Biochemist: The target is ESAT-6, a type VII secretion system protein from Umezawaea, or possibly one domain of it: MALVQYDPDQLDRAASALTRSQTVLVNEARSVNATIGGLTGFNDPGATRFRDEVRQVARTLQLQSEALARHATHLRKLAQEVRNLPKR

The starting binder is an antibody Fv, numbered sequentially along each chain: VH: QVQLVQSGAEVRKPGASVTVSCKTSGYSFDDYNLVWVRQAPGQGLEWMGVIILLNDKTYFAQKFKGRVTLTRDTSTSTVFMELSSLRSDDTAIYYCARNPGPGEDPLSWLTLHFWGQGTLVTVSS VL: DIVMTQSPLSLPVTPGEAASISCRSSQSLLFILGKSFLDWYLQKPGQSPQLLIYLASNRATGVPHRFSGSGSGTEFTLKISRVEAEDVGVYYCMQNFAFSTFGQGTKVEIK

Computed backbone of the complex, before any changes:
């Protein structure tokens, strides 16, 4: 009964939206990595702390993109399960 | 099945511009990144830039910033790469390439799994 | 930009021999979960490049098991356990950590 309440096309559309958000986050993380990697001659201890902090932002974006991918996969599995339910 | 079909060979003089097209088929056009890579005669592969088709955001290798423009036409499922202020050392085969999408392994979607056939651009003085 | 340095640049081999190609990055390519953003591509004569290995060690679909990748962080290796005639071409490593950069290429040929 609970699974028949879901529209599987709506679940697939939501999964696709999460996948598109994942793509944005990964590419922004790569952009941050490129920006920090381009800072040459910026090597005192304060600069090192700054680079470490910004790299941590890139790591966070990467981790959230992984989470979005897992949720998108879960939604697609739910859509398939709804489609496989017996009809009344 | 994914197909990337590029426009034909081009000849240009120094100082001109050139546009190479990459027509895509067999997938949803807006869901992927499209990368441009070139290869000068007898030389290695050189990554030029990417367009994120979801939002039209573009990124370029530092060497090409200011000279390369990436655009798209959704109605024809085509991406265009324009290289301006051509020099003789821009003579190369230009490839478009695409990631497989965020399917089974989300980290593999950054790979260049699908490639166009290449377009020779010759810049002669 | 992250610089990718390959060694050797030319690798003549006899069919049936093992081959090994090194790739070094100027910065760490480590990503989450211990994975490194390093791909290997092969360009056979007259063809577009093709993906062989991603995330340093994962074979792409359809790639023969004689190809294997290893390494992490800044040092990576592609091995071909028994080179076949169809394996000739130029091999490239590419980092995906900060957009992308190719190595110079390693030309593998039959001697």
């Amino acid at each position: 009964m609970a699974l028949v309440q879901y529209d599987p096309d709506q679940l697939d559309r939501a999964a696709s939206a999460l996948t598109r958000s994942q793509t944005v986050l990964v590419n922004e993380a790569r952009s941050v990595n490129a920006t920090i990697g381009g800072l040459t001659g910026f090597n005192d201890p304060g600069a090192t702390r700054f680079r470490d902090e910004v790299r941590q932002v890139a790591r966070t974006l990467q981790l959230q993109s992984e989470a979005l991918a897992r949720h998108a996969t879960h939604l697609r599995k739910l859509a398939q399960e709804v489609r496989n339910l017996p009809k009344r | 099945q994914v197909q990337l079909v590029q426009s034909g060979a081009e000849v240009r003089k120094p100082g001109a511009s050139v546009t190479v097209s990459c027509k895509t088929s067999g997938y949803s056009f807006d869901d992927y990144n499209l990368v441009w890579v070139r290869q000068a005669p007898g030389q290695g592969l050189e990554w030029m830039g990417v367009i994120i088709l979801l939002n039209d955001k573009t990124y370029f290798a530092q060497k090409f910033k200011g000279r390369v423009t990436l655009t798209r036409d959704t109605s024809t499922s085509t991406v265009f790469m324009e290289l301006s202020s051509l020099r003789s050392d821009d003579t190369a085969i230009y490839y478009c390439a695409r990631n497989p999408g965020p399917g089974e392994d989300p980290l593999s979607w950054l790979t260049l799994h699908f490639w166009g056939q290449g377009t020779l651009v010759t810049v002669s003085s | 930009d992250i610089v990718m340095t390959q060694s050797p640049l030319s690798l003549p081999v006899t069919p049936g021999e093992a081959a090994s190609i090194s790739c070094r990055s100027s910065q760490s390519l480590l990503f989450i979960l211990g994975k490194s953003f390093l791909d290997w591509y092969l360009q056979k004569p007259g063809q577009s490049p093709q993906l062989l290995i991603y995330l340093a060690s994962n074979r792409a679909t359809g790639v023969p098991h004689r190809f294997s990748g290893s390494g992490s962080g800044t040092e990576f290796t592609l091995k071909i356990s028994r080179v076949e005639a169809e394996d000739v071409g130029v091999y490239y490593c590419m980092q995906n950590f900060a957009f992308s950069t190719f190595g110079q290429g390693t030309k593998v040929e039959i001697k």

How does it sit?

Structural biologist: It has no reliably predicted pose. Every structure and binding outcome here is computed, and none is measured. Each trial is compared with the best design so far, the reference.

Biochemist: Light F97, in CDR-L3, has no dependable contacts yet. Does the substitution F97V weaken the interaction?

Structural biologist: No, the predicted interaction tightens, and this becomes the reference. The V97 backbone hydrogen-bonds to target N33. A smaller side chain may let the loop settle against the helix.

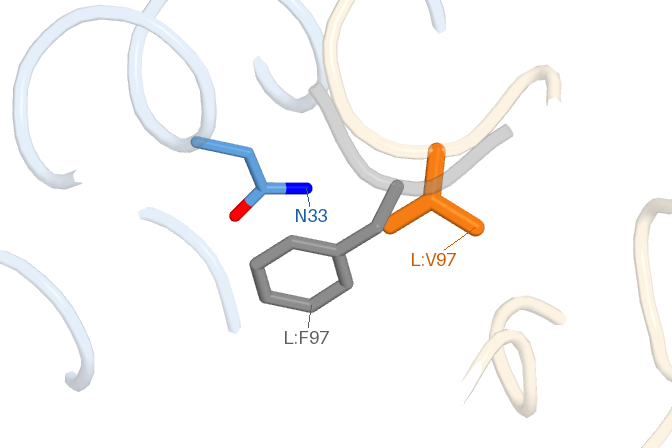
Light F97V beside target N33, with the old side chain gray, the new one orange and target residues blue. Here and below, any dashes link polar atoms that lie close in one sampled model; the text goes by what most predictions agree on, which may be fewer bonds.

Biochemist: Light L33, in CDR-L1, rests on target E66 and hydrogen-bonds to it through the backbone. Suppose L33N were introduced?

Structural biologist: Binding would probably weaken, and the pose becomes uncertain. Polar asparagine may be a poor replacement for leucine's hydrocarbon surface.

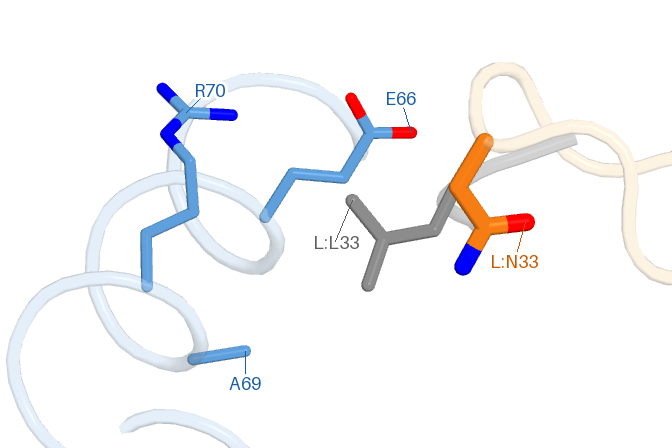
Light L33N laid onto the earlier pose, near target E66, A69 and R70.

Biochemist: In CDR-L3, light N96 makes a backbone hydrogen bond to target R30, and light A98 nestles against target N33 and A34. What follows from N96E/A98W?

Structural biologist: Decline, predicted to be large, with no dependable pose. Tryptophan may overfill alanine's space, or the new charge may disturb the loop; the pair hides which.

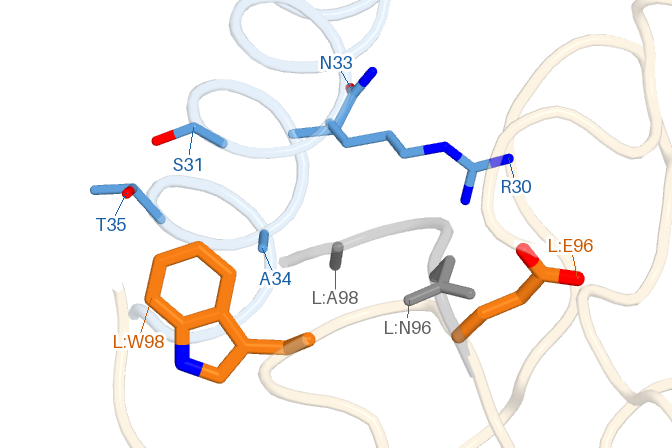
Light N96E/A98W with target R30, S31, N33, A34 and T35.

Biochemist: Light S100 hydrogen-bonds to target R30, and light L33 still lies on target E66. Does L33N/S100V weaken the interaction?

Structural biologist: Yes, greatly in the prediction, and no clear pose emerges. The drop exceeds that of L33N alone, suggesting a further cost from losing serine's hydroxyl.

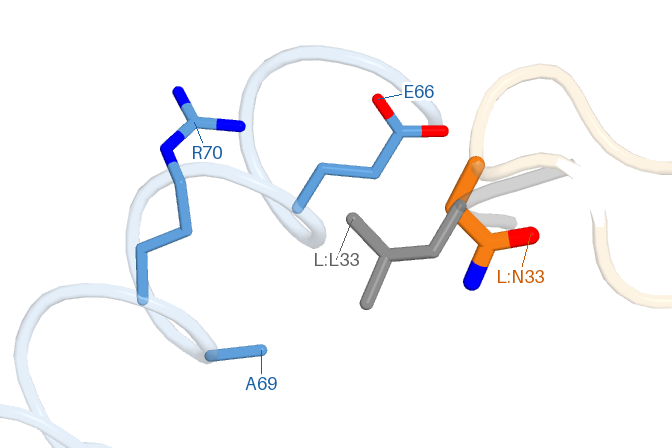
Light L33N from this pair, laid onto the earlier pose near target E66, A69 and R70.

Biochemist: Heavy Y59, in CDR-H2, lies against target N27, E28 and S31 and hydrogen-bonds to E28. What would Y59R do?

Structural biologist: It would probably weaken binding, leaving the placement unresolved. Arginine could in principle pair with glutamate, but tyrosine's flat ring and hydroxyl seem to fit better.

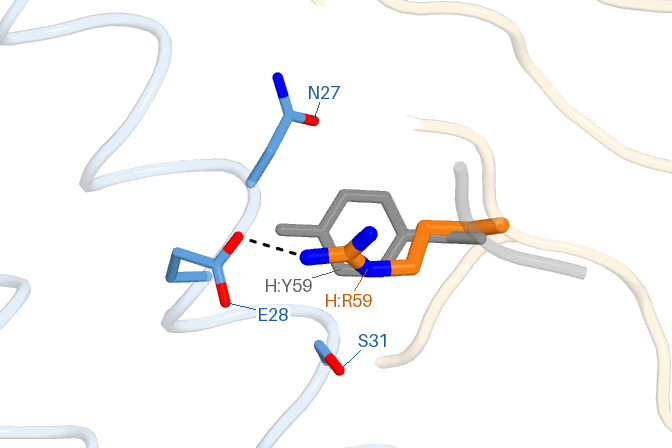
Heavy Y59R with target N27, E28 and S31.

Biochemist: Heavy N33, in CDR-H1, grazes target T23 and N27. Light F99 covers target R30, S31 and A34, with a backbone hydrogen bond to R30. A verdict on heavy N33G with light F99W?

Structural biologist: Improvement, predicted to be large, and both join the reference. The pose shifts: light W99 covers target N27, R30 and S31, heavy G33 just brushes target T23, and heavy D31 gains contacts with target S16 and T19. Glycine may allow a closer approach while tryptophan offers a broader face, but neither can be credited separately.

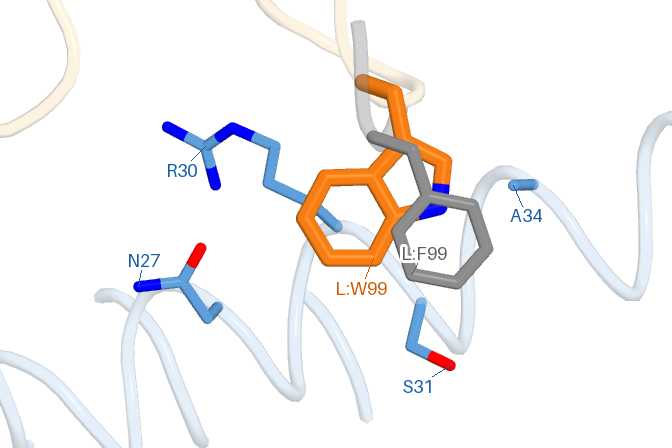
Light F99W with target N27, R30, S31 and A34.

Biochemist: Heavy Y32 leans on target T19. Does Y32D weaken the interaction?

Structural biologist: Yes, the modelled interaction weakens. The pose moves, D32 meets target T23 instead, and heavy D31 loses target S16 and T19. The ring may help hold CDR-H1 in place.

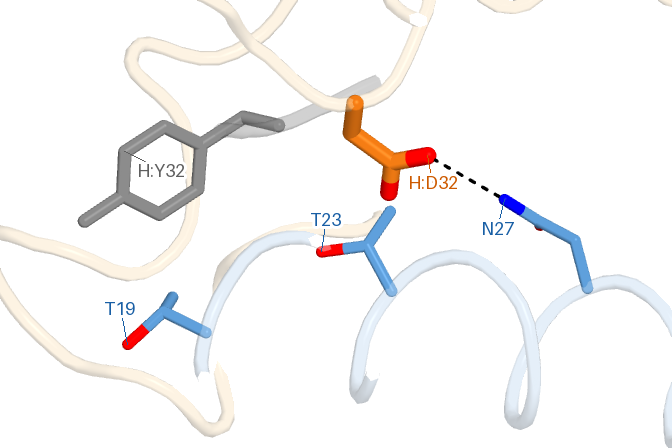
Heavy Y32D with target T19, T23 and N27.

Biochemist: Heavy L107, in CDR-H3, touches target E66, while light I32 sits against target R59, Q62 and L63. Suppose heavy L107N and light I32L were introduced?

Structural biologist: Binding would likely improve, and both enter the reference. Light L32 keeps the same partners, heavy N107 has no stable contact, and heavy P106 and L110 lose some packing. The contacts don't explain the gain or show which substitution supplies it.

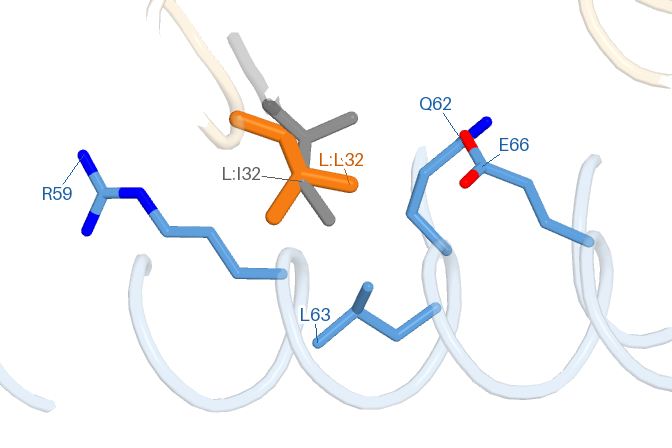
Light I32L with target R59, Q62, L63 and E66.

Biochemist: Heavy G33 skims target T23, and light N96 hydrogen-bonds to target R30 through both backbone and side chain. A verdict on heavy G33Q with light N96G?

Structural biologist: Decline, a steep one in the model. Light G96 keeps only the backbone bond, and heavy Q33 grazes target T23, N27 and R30. The pose shifts, and heavy D31 loses target S16 and T19. Either added bulk or the missing amide could be responsible.

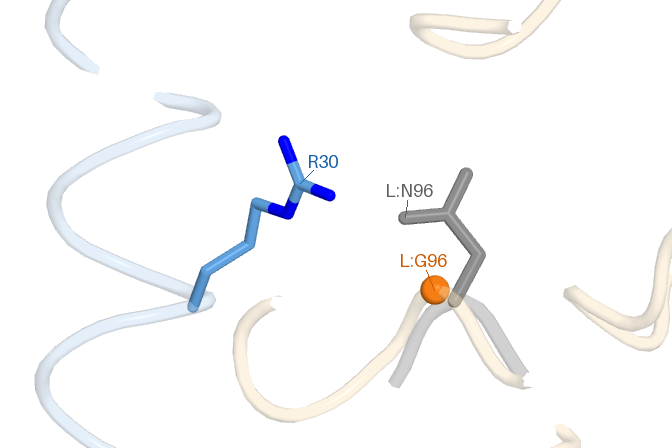
Light N96G beside target R30.

Biochemist: Heavy E104, in CDR-H3, only brushes target T73 and K77, as heavy G33 does target T23. Does G33Q/E104P weaken the interaction?

Structural biologist: Yes, the predicted interaction is far weaker. P104 makes no lasting contact, Q33 touches the target only lightly, and heavy D31 loses packing on target S16, T19 and R20. Suspicion falls on the recurring glutamine, though proline could also constrain CDR-H3.

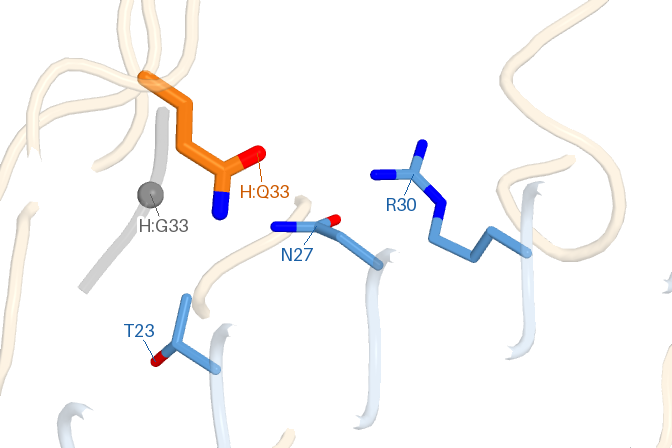
Heavy G33Q with target T23, N27 and R30.

Biochemist: Heavy W109, also in CDR-H3, spans target V26, S65 and E66. What would happen with W109F?

Structural biologist: Binding would probably weaken. F109 keeps S65 and E66 but not V26, and light F31 loses contacts with target N33, A58 and R59. The larger indole seems better able to bridge these helical stretches.

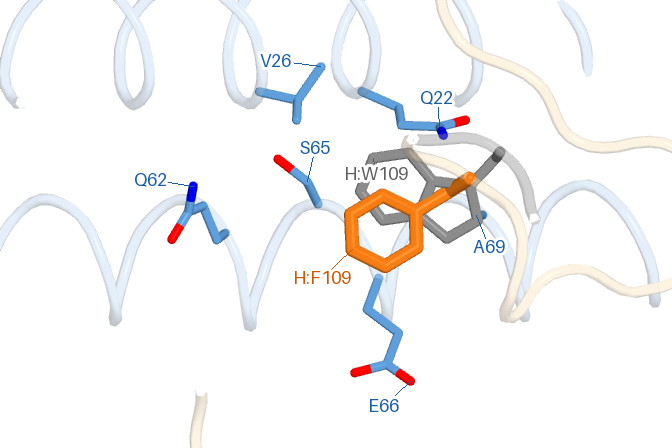
Heavy W109F with target V26, S65, E66 and neighbouring residues.

Biochemist: Light L33 now only grazes target L63, and heavy E104 still skirts target T73 and K77. A verdict on heavy E104P with light L33N?

Structural biologist: Decline, computed to be large. Heavy P104 has no steady partner, light N33 just reaches target E66, and light F31 loses the same contacts again. With so little direct contact at either position, altered loop shapes are a plausible cause.

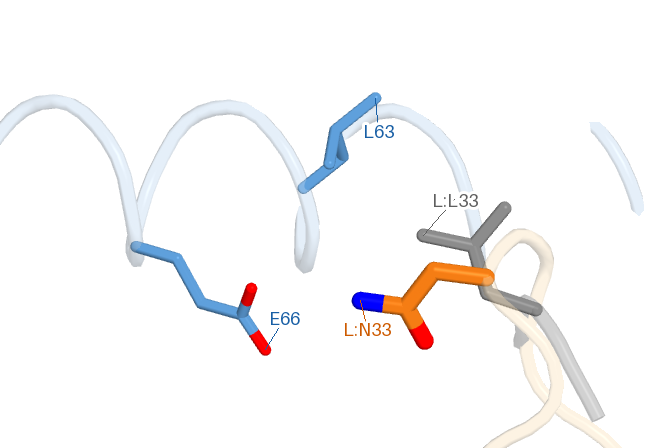
Light L33N with target L63 and E66.

Biochemist: Does light L33N alone, replacing that glancing contact with target L63, weaken the interaction?

Structural biologist: Yes, the prediction is weaker, though less so than with the pair, so heavy E104P apparently added to that loss. Light N33 holds no steady contact, and light F31 again leaves target N33 and A58. Leucine may support CDR-L1 more than it grips the target.

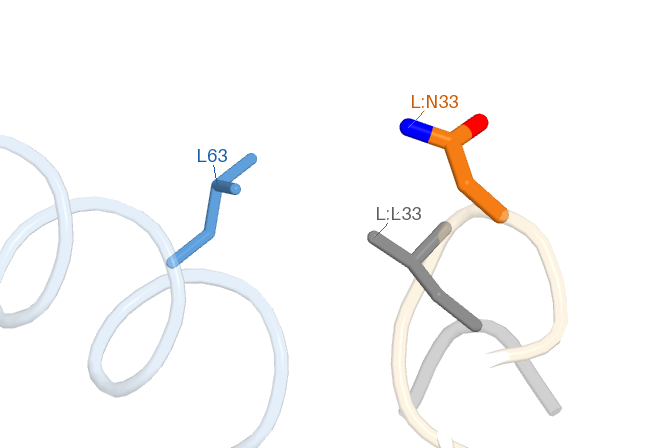
Light L33N near target L63.

Biochemist: Heavy E104 lies at the edge of target T73 and K77, and light N96 bonds to target R30. Suppose heavy E104P and light N96G were combined?

Structural biologist: Binding would probably weaken. Heavy P104 finds no stable partner, light G96 retains only its backbone bond, and light F31 loses contacts too. Heavy N99 gains a hydrogen bond to target R30, apparently without compensating. Neither substitution can be blamed alone.

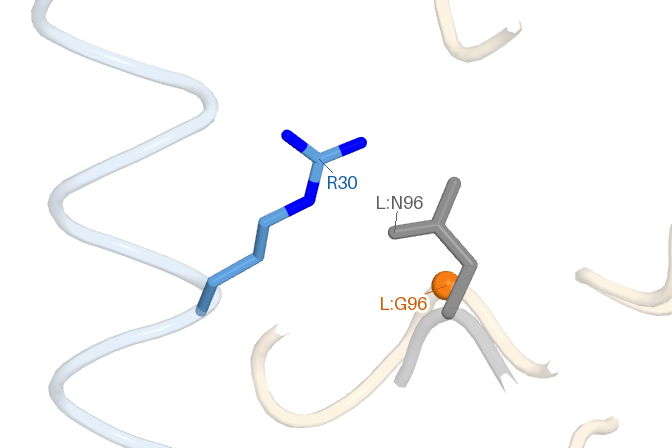
Light N96G and target R30.

Biochemist: Heavy G33 has just its faint contact with target T23. A verdict on G33Q by itself?

Structural biologist: Decline, predicted to be large. Q33 gains a hydrogen bond to target N27, yet heavy D31 loses target S16 and T19. A side chain here probably displaces CDR-H1, which could account for much of the loss in both earlier pairs containing G33Q.

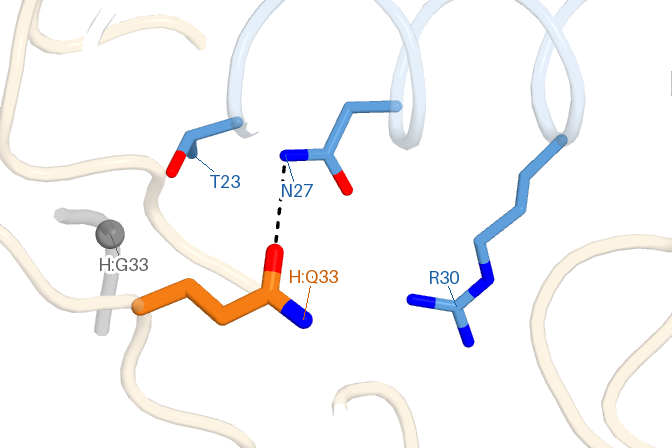
Heavy G33Q with target T23, N27 and R30.

Biochemist: Heavy D30 brushes target R20, and light L32 rests on target R59, Q62 and L63. Does heavy D30G with light L32R weaken the interaction?

Structural biologist: Yes, sharply in the model. Light R32 keeps target L63 and forms a salt bridge with target E66, but sits close to the positive target R70. Heavy G30 has no firm contact, the pose shifts, and heavy D31 loses target S16 and T19. Repulsion or a looser CDR-H1 could each contribute.

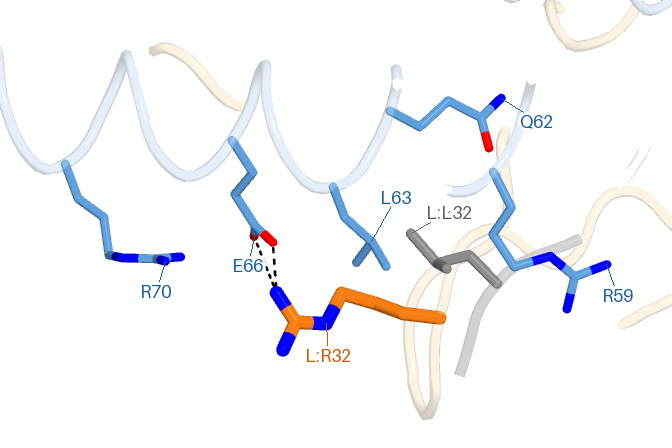
Light L32R with target R59, Q62, L63, E66 and R70.

Biochemist: Heavy D30 is marginal at target R20, and heavy Y32 lies on target T19. What would D30R/Y32R do?

Structural biologist: It would probably weaken binding. R32 hydrogen-bonds to target Q22 and T23, and R30 grazes target R20, but heavy D31 loses target S16. Positive charge near target R20 may be unwelcome, or the tyrosine ring may be missed, as with Y32D.

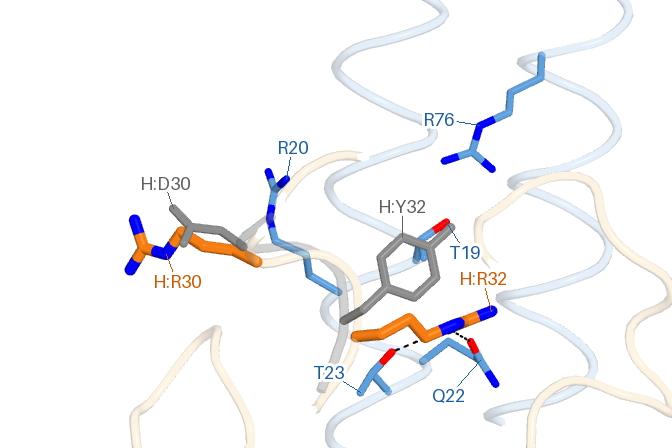
Heavy D30R/Y32R with target T19, R20, Q22, T23 and R76.

Biochemist: Heavy Y59 hydrogen-bonds to target E28 and touches target S31, while heavy L110 skims target V26, R30 and Q62. A verdict on Y59H/L110Y?

Structural biologist: Decline, and a large one as computed. H59 has no steady contact, while Y110 lies on target N27 and R30 and hydrogen-bonds to N27. The pose shifts, and heavy D31 loses target S16 and T19. Histidine may fall short, or the bulkier Y110 may push the binder aside.

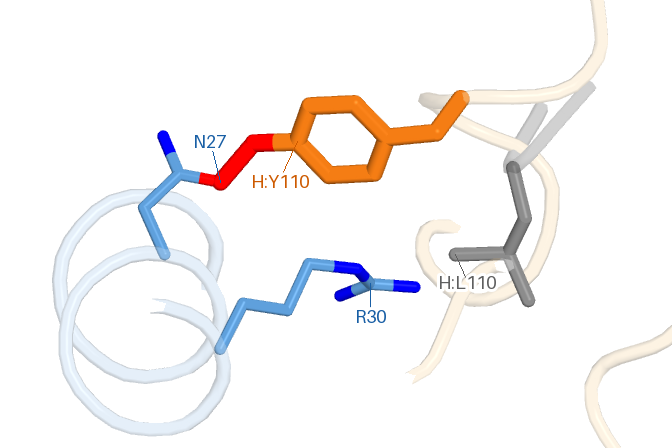
Heavy L110Y with target N27 and R30, the old binder laid onto the new pose.

Biochemist: Which design is best overall?

Structural biologist: The one carrying heavy N33G/L107N and light I32L/F97V/F99W. It is predicted to bind far better than the start, with moderate confidence in the interface. Its sequence is: VH: QVQLVQSGAEVRKPGASVTVSCKTSGYSFDDYGLVWVRQAPGQGLEWMGVIILLNDKTYFAQKFKGRVTLTRDTSTSTVFMELSSLRSDDTAIYYCARNPGPGEDPNSWLTLHFWGQGTLVTVSS VL: DIVMTQSPLSLPVTPGEAASISCRSSQSLLFLLGKSFLDWYLQKPGQSPQLLIYLASNRATGVPHRFSGSGSGTEFTLKISRVEAEDVGVYYCMQNVAWSTFGQGTKVEIK

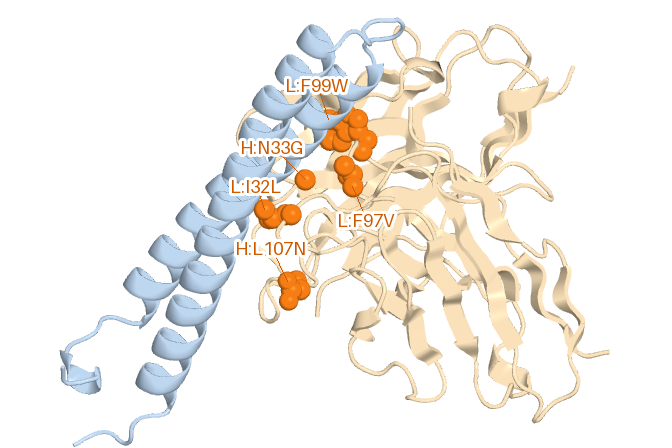
The final complex, with the target pale blue, the binder pale orange and the side chains that differ from the start as orange spheres.

Biochemist: What does this target want from a binder?

Structural biologist: The predictions favor a close fit across its helices, with aromatic faces and well-placed polar groups. Acidic heavy D31 pairs with target R20 and hydrogen-bonds to target S16, flanked by the ring of heavy Y32 and a glycine at heavy 33. Target E28 takes a hydrogen bond from heavy Y59 and a salt bridge from heavy K57.

Along target N27 to A34, the models favor the amide of light N96, compact light V97 and A98, and broad light W99. Heavy W109 bridges target V26, S65 and E66. Hydrophobic light F31 and L32 cover the patch around target R59 and Q62, apparently supported by light L33, while light K35 pairs with target E66.

The predictions argue against glutamine at heavy 33, asparagine at light 33, a smaller ring at heavy 109 and replacing the tyrosines at heavy 32 and 59. Proline at heavy 104 and arginine near target R20 or R70 are suspect, though they appear only in pairs. A new hydrogen bond or salt bridge seems a poor trade when heavy D31 or light F31 loses its hold.